A phenylalanine set between two prolines marked one loop of the binding site on this target, an SRPBCC family protein from Actinomycetota. The site also included a run of three glutamates, a glutamine-bearing loop and a helical stretch. All structures and binding outcomes described here were computed predictions, not laboratory measurements.

Target sequence: MATLRRSVEVAAPAADVWTLVGDFSAIHRWHPQVSAPTLRGASPHTPGAERVFGAGTEEELVERLVERDESARRLVYTMPDPPFPITNHRAVLEVVPRDDRHCTVVWTAMFDCSPETARELESVIGDGVFAVGLNALAERYGRGASASG

Starting minibinder, 68 residues: MFRFLRVRSKLDPADVRPRLLDKDGNEVPLIGVLAYKKKGPDGDEYYEYIFFLPKDDDVEVDMVIEPV

Modelled complex:
């Protein structure tokens, strides 16, 4: 099993950040490298909803929401048909309060694959997707570690 | 999301420098490349190359697999 994790502390209350990142269908509003997905399902807040990138193309990527917990500020999704040589994919995005003005955004993915695939996806997904999106949140809200600076 | 483009090739990933070219022949910057072995419907083995690039690079591209 491979695990990817990136996190960032931001200078905003967890509730404010969750309002933005907790909408499963609206990742493109905060992630600079993501286009607007097509939503499949009755609601983007209900498990079973799917966000579909590149629908109907060779670049189609489907992500299915499997859990959303408003009080924990946490959502969990899978790729039911991953376009990469991985199985048992599960990803978690959560907003963890540090205090009333700061929070940590944590983005984790877990999956089974070869060691070679794990190394490439650490770079492609971990650095290229997770870190890029989280750094964009830090730019939007201000970095939370600046108190010592 | 980032773009991911797939092309199949018989060439071994250890022996090649995969890259993307835009319509003008300029190299497109990549986030990364993944290659892995697959079998086709007829049982023929080949490699699937997956090119990852930023979404802001949305021009049409030609995928190029060539020896090092």

The first mutant carried F4M/I31L. In the binder's first strand, Phe4 had touched target Glu59, Leu61, Pro83 and Phe84; in its third, Ile31 had touched target Val124. The mutant looked like an improvement in the prediction and became the working design. Met4 gave up target Leu61, while Leu31 added target Gly128 and a backbone hydrogen bond to Ser123. Broader contact with the helix may have helped, though neither substitution was tested alone.

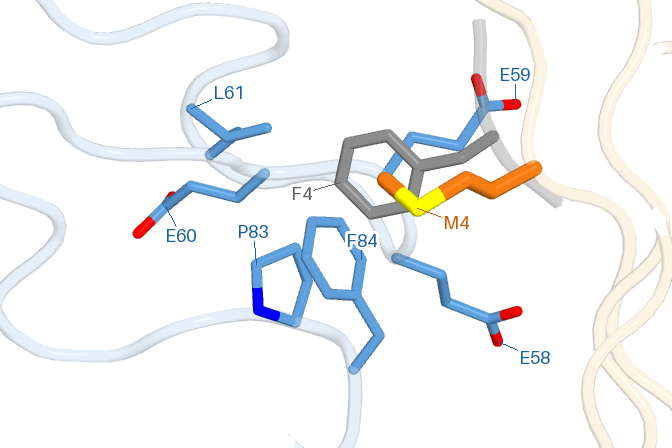
F4M near target Glu59, Pro83 and Phe84, with the old side chain gray, the new one orange and target residues blue. Only one of the repeated predictions is pictured each time, with dashes for its possible hydrogen bonds; the discussion ignores those that don't recur across predictions.

Next came K37P/K55L. Binder Lys37, in the third strand, had no lasting contact, while Lys55, in a loop, had hydrogen-bonded to target Gln33 and Ser35. This variant was predicted to bind more tightly than the working design, and both substitutions were kept. Pro37 stayed out of the interface, and Leu55 retained the Gln33 bond but traded target Ser35 for Val34, plausibly a better partner for a nonpolar side chain.

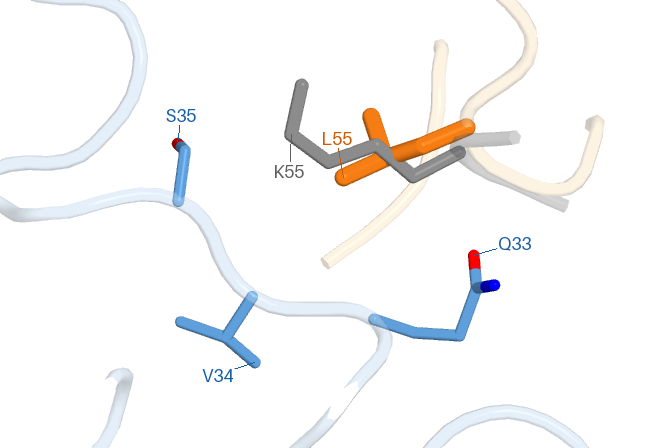
K55L beside target Gln33, Val34 and Ser35.

F2Y/R6K/F52I changed binder Phe2, which had lain against target Leu61, Phe84, Val124 and Val129; Arg6, bonded to the target backbone at Glu58 and Pro83; and fourth-strand Phe52, resting on target Phe84 and Val124. Incorporating them sharply reduced predicted affinity. No reliable complex emerged, so no contacts could explain the loss.

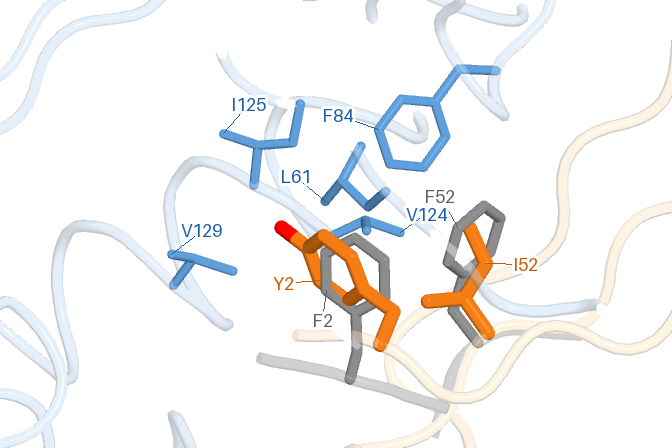
F2Y and F52I with target Leu61, Phe84, Val124 and Val129.

The binder was then altered by F2L/M4Y/L55D. Its Phe2 had occupied that same hydrophobic patch, Met4 had touched target Glu59, Pro83 and Phe84, and Leu55 had met target Gln33 and Val34. Its modelled grip tightened, and this became the working design. Leu2 touched only target Val124, while Tyr4 and Asp55 gained hydrogen bonds to the target backbone at Glu60 and Ser35, respectively. The binder's unchanged Met1 now reached target Ile27, Tyr77 and Trp107. Perhaps the smaller residue at position 2 let its neighbor settle into that hydrophobic pocket.

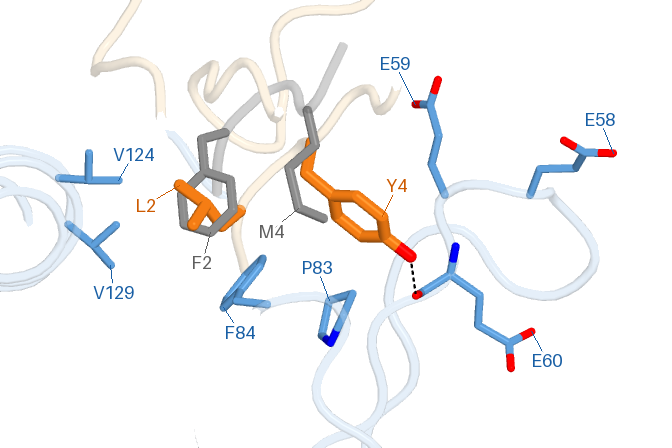
M4Y and F2L with target Glu60, Pro83, Phe84 and Val124.

M1K/P54Y/V68L replaced three binder loop residues: Met1 in its pocket, Pro54 against target Gln33, and Val68, which had no steady partner. The prediction marked it as a worse binder. Lys1 left the pocket to hydrogen-bond with target Pro32 and Gln33, Tyr54 reached target Gly128, and Leu68 remained uninvolved. Burying a charge among nonpolar groups is costly, which probably kept lysine out.

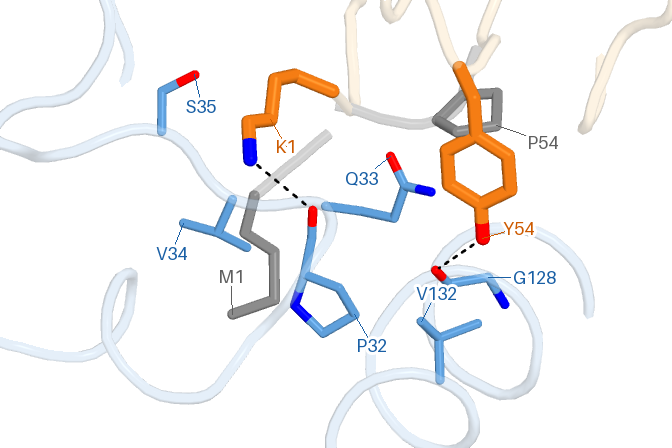
M1K and P54Y near target Pro32, Gln33 and Gly128, with the old binder laid onto the new pose.

In Y36W/P54Y/D57E, the binder's third-strand Tyr36 had rested on target Pro85 and its Pro54 on target Gln33, while Asp57 had no regular contact. The modelled mutant looked like a step backward. Trp36 added target Phe84 and Tyr54 bonded to the backbone of target Gly128, but binder Met1 lost target Ile27, Phe53 and Tyr77. The added surface contacts apparently did not repay the loss in the pocket.

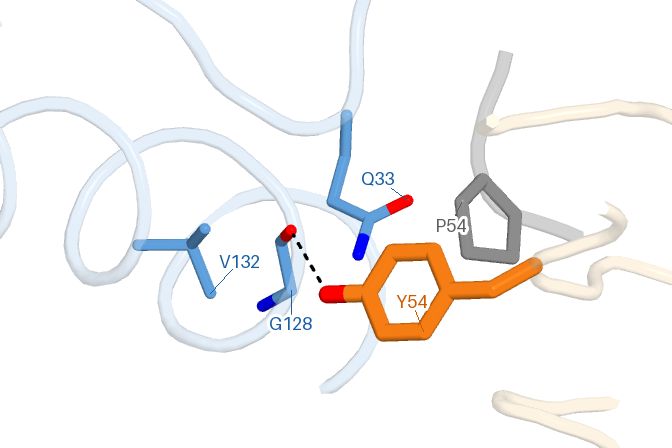
P54Y with target Gln33, Gly128 and Val132.

L2F/Y4M restored two earlier binder residues, replacing Leu2 on target Val124 and Tyr4 on target Glu59, Glu60, Pro83 and Phe84. The variant was predicted to bind far less tightly than the working design. Phe2 regained target Leu61 and Val129, but the Glu60 hydrogen bond vanished and binder Met1 withdrew from target Ile27, Tyr77 and Trp107. Because binder Asp55 stayed, this comparison pointed to Leu2 and Tyr4, as a pair, as the source of the earlier gain.

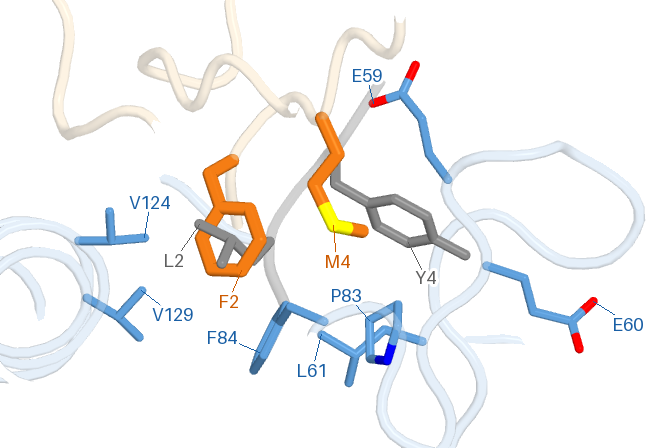
Y4M and L2F with target Glu60, Leu61, Phe84 and Val124.

L34Y/D56L replaced binder Leu34, which had linked the third strand to target Pro85, Thr117 and Glu120, and Asp56, whose backbone had paired with that of target Gln33. Incorporating the two greatly lowered computed affinity. Tyr34 kept Glu120 but left Pro85 and Thr117 for target Val124, and Leu56 lost the backbone bond. The ring may have been too bulky for leucine's place, although either substitution could have been responsible.

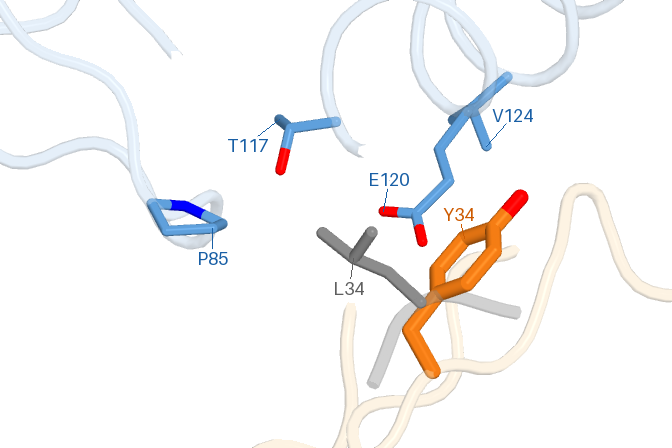
L34Y among target Pro85, Thr117, Glu120 and Val124.

The binder was next altered by M1K/R6K/Y36W, at residues that had respectively filled the pocket, bonded to the backbone of target Pro83 and touched target Pro85. Its predicted grip loosened drastically, and it could not be placed on the target with confidence. Charge at position 1 was one suspect, but there were no contacts to examine.

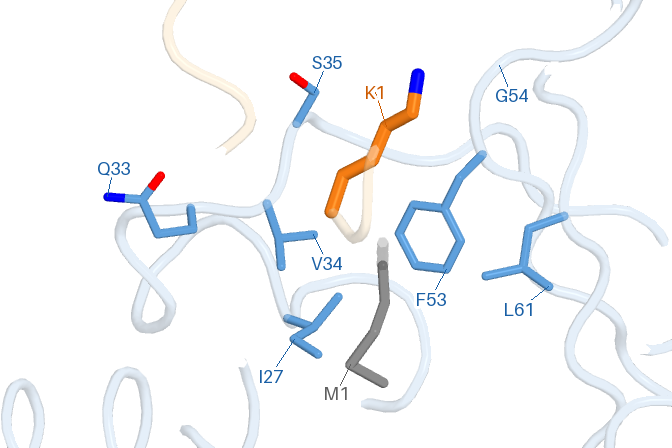
M1K with target Ile27, Gln33 and Phe53.

M1L/R3Y/D55F replaced the binder's pocket methionine, its Arg3, which had formed a salt bridge with target Glu59, and its Asp55, which had held target Gln33 through Ser35. By prediction, this was a much worse binder. Leu1 stayed in the pocket but missed target Tyr77, Tyr3 turned to target Val34, Ser35 and Phe53, and Phe55 only grazed Gln33. Losing polar links at two positions may have mattered more than the conservative change in the pocket.

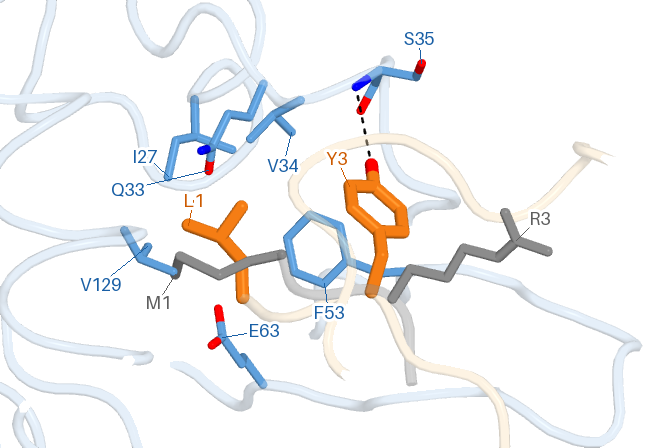
M1L and R3Y with target Ile27, Val34, Ser35 and Phe53.

M1K/P54Y again changed binder Met1 in the pocket and Pro54 beside target Gln33, this time leaving the last residue alone. The computed result looked like a setback. Lys1 again moved to target Pro32 and Gln33, and Tyr54 to target Gly128. The repeat suggested that V68L had contributed little to the earlier decline.

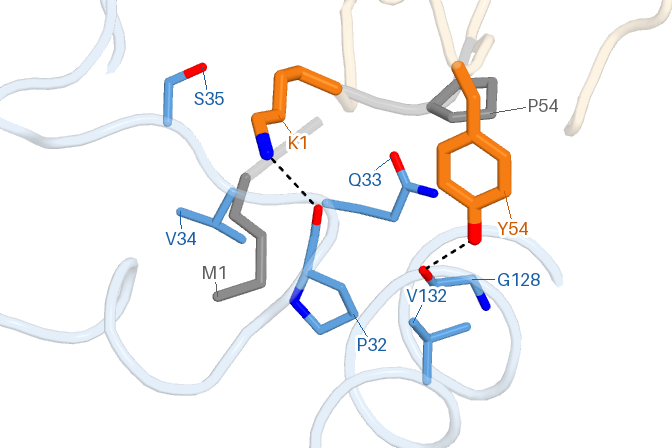
M1K and P54Y beside target Pro32, Gln33 and Gly128, with the old binder superimposed on the new pose.

Y36W/L2F replaced binder Tyr36, on target Pro85, and Leu2, on target Val124. This variant was expected to bind much more weakly than the working design. Phe2 spread across target Leu61, Met79, Phe84 and Val129, and Trp36 added Phe84, while binder Arg6 lost target Pro83 and binder Phe52 lost target Leu121. Two larger rings may have crowded the area around Phe84, but the contacts did not clearly explain so large a drop.

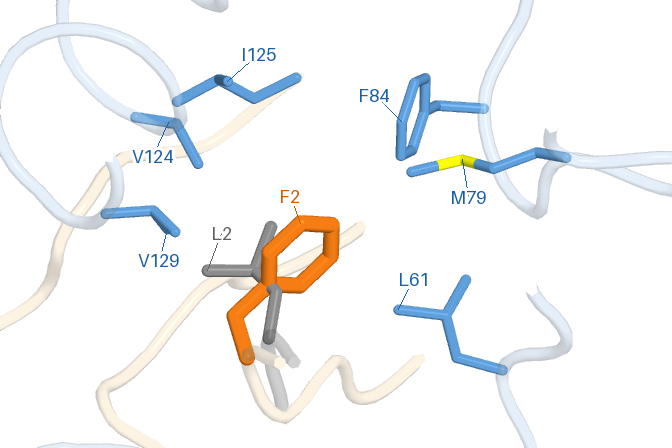
L2F among target Leu61, Met79, Phe84 and Val129.

Y4N/L34T changed binder Tyr4, which had spanned the target's glutamate loop and its Pro83 and Phe84, and binder Leu34, which had joined target Pro85 to the helix. These substitutions cut predicted affinity steeply and left no trustworthy bound structure. The smaller, polar side chains presumably covered too little of the nonpolar loop.

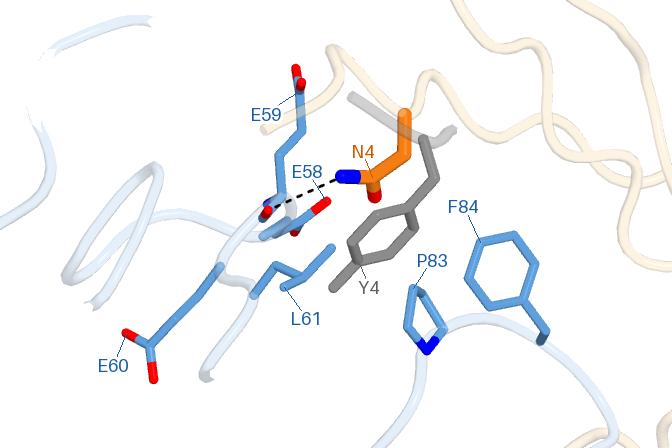
Y4N with target Glu59, Glu60, Pro83 and Phe84.

The binder then received Y36W/P54Y, at the residues that had touched target Pro85 and Gln33. Its modelled hold weakened. Trp36 again gained target Phe84 and Tyr54 target Gly128, while binder Met1 slipped from target Ile27, Phe53 and Tyr77. The earlier loss therefore had not required D57E, and disturbance of the pocket remained the likely cause.

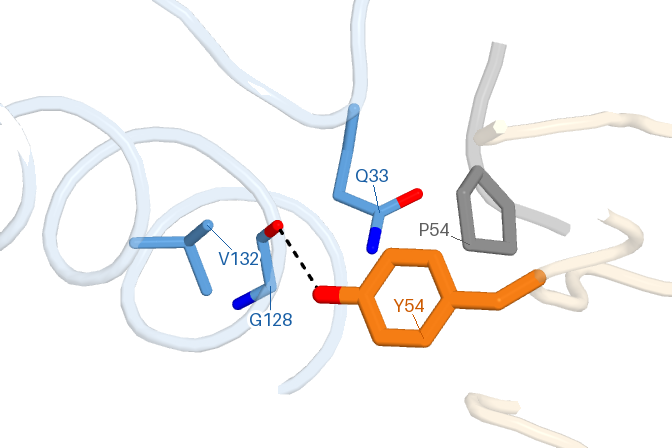
P54Y beside target Gln33, Gly128 and Val132.

L2F/P54Y replaced binder Leu2, on target Val124, and Pro54, on target Gln33. The prediction indicated a far poorer binder. Phe2 added target Phe84 and Val129, Tyr54 scarcely reached Gln33, and binder Met1 lost target Ile27, Tyr77 and Trp107. Every mutant that restored Phe2 had fallen sharply, which implicated that ring even though it was never tested alone.

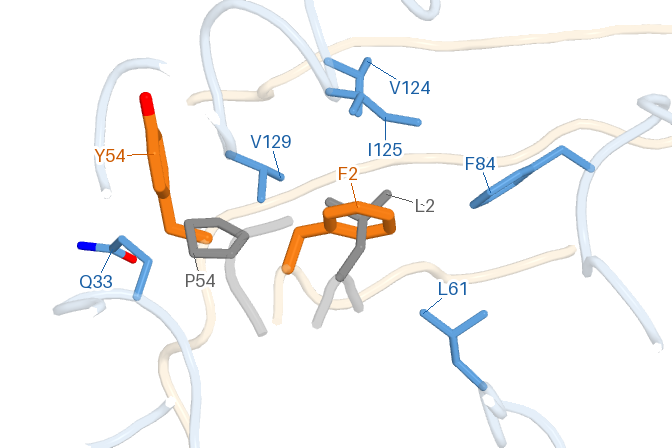
L2F and P54Y with target Gln33, Phe84, Val124 and Val129.

M1K/D57E changed binder Met1, surrounded by target Ile27, Phe53, Tyr77, Trp107 and Val129, and binder Asp57, which lacked a steady partner. In the prediction, the mutant looked like a long step backward, with no dependable binding arrangement. Lysine seemed the likelier cause, since D57E had made little apparent difference before, but no contacts explained why this pair fared worse than M1K/P54Y.

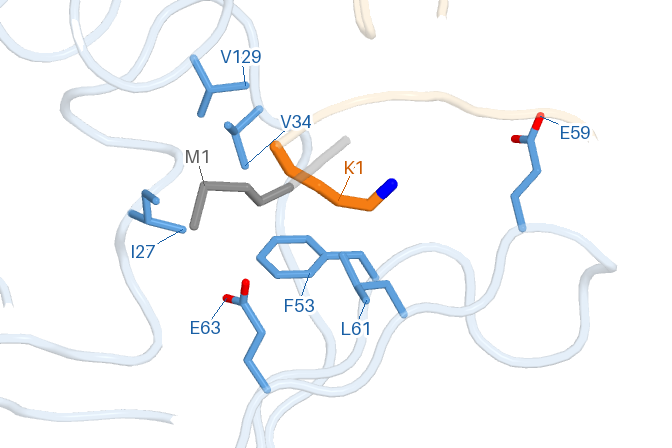
M1K with target Ile27, Phe53 and Val129.

The best design overall was thus the fourth mutant. It carried F2L/F4Y/I31L/K37P/K55D relative to the start and was predicted to bind far better, with a confidently modelled interface.

Final sequence: MLRYLRVRSKLDPADVRPRLLDKDGNEVPLLGVLAYPKKGPDGDEYYEYIFFLPDDDDVEVDMVIEPV

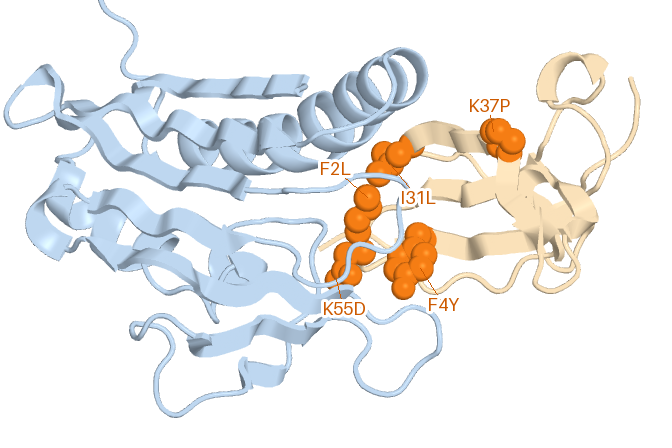
The final complex, with the target pale blue, the binder pale orange and side chains that differ from the start as orange spheres.

The predictions favored a binder anchored by its N-terminus. That meant a flexible, nonpolar methionine at position 1 for the target pocket of Ile27, Phe53, Tyr77, Trp107 and Val129, and a modest leucine at 2 against target Val124. Arginine at 3 paired with target Glu59, while tyrosine at 4 both covered target Pro83 and Phe84 and hydrogen-bonded to the backbone of Glu60. Binder Leu34, Tyr36 and Phe52 supplied hydrophobic cover for the Phe84 loop and the nearby helix. Binder Arg6 bonded to the target backbone at Pro83, and the binder's Pro54, Asp55 and Asp56 held the target's Gln33 loop, largely through backbone hydrogen bonds.

The predictions most consistently disfavored lysine at binder position 1, phenylalanine at 2, tryptophan at 36 and tyrosine at 54. Mutants that replaced Leu34 or shortened Arg6 to lysine also fared badly, though all these substitutions were seen only in combination. Larger rings often added contacts without improving predicted binding, so the favored side chains were those that fitted while leaving Met1 seated in its pocket.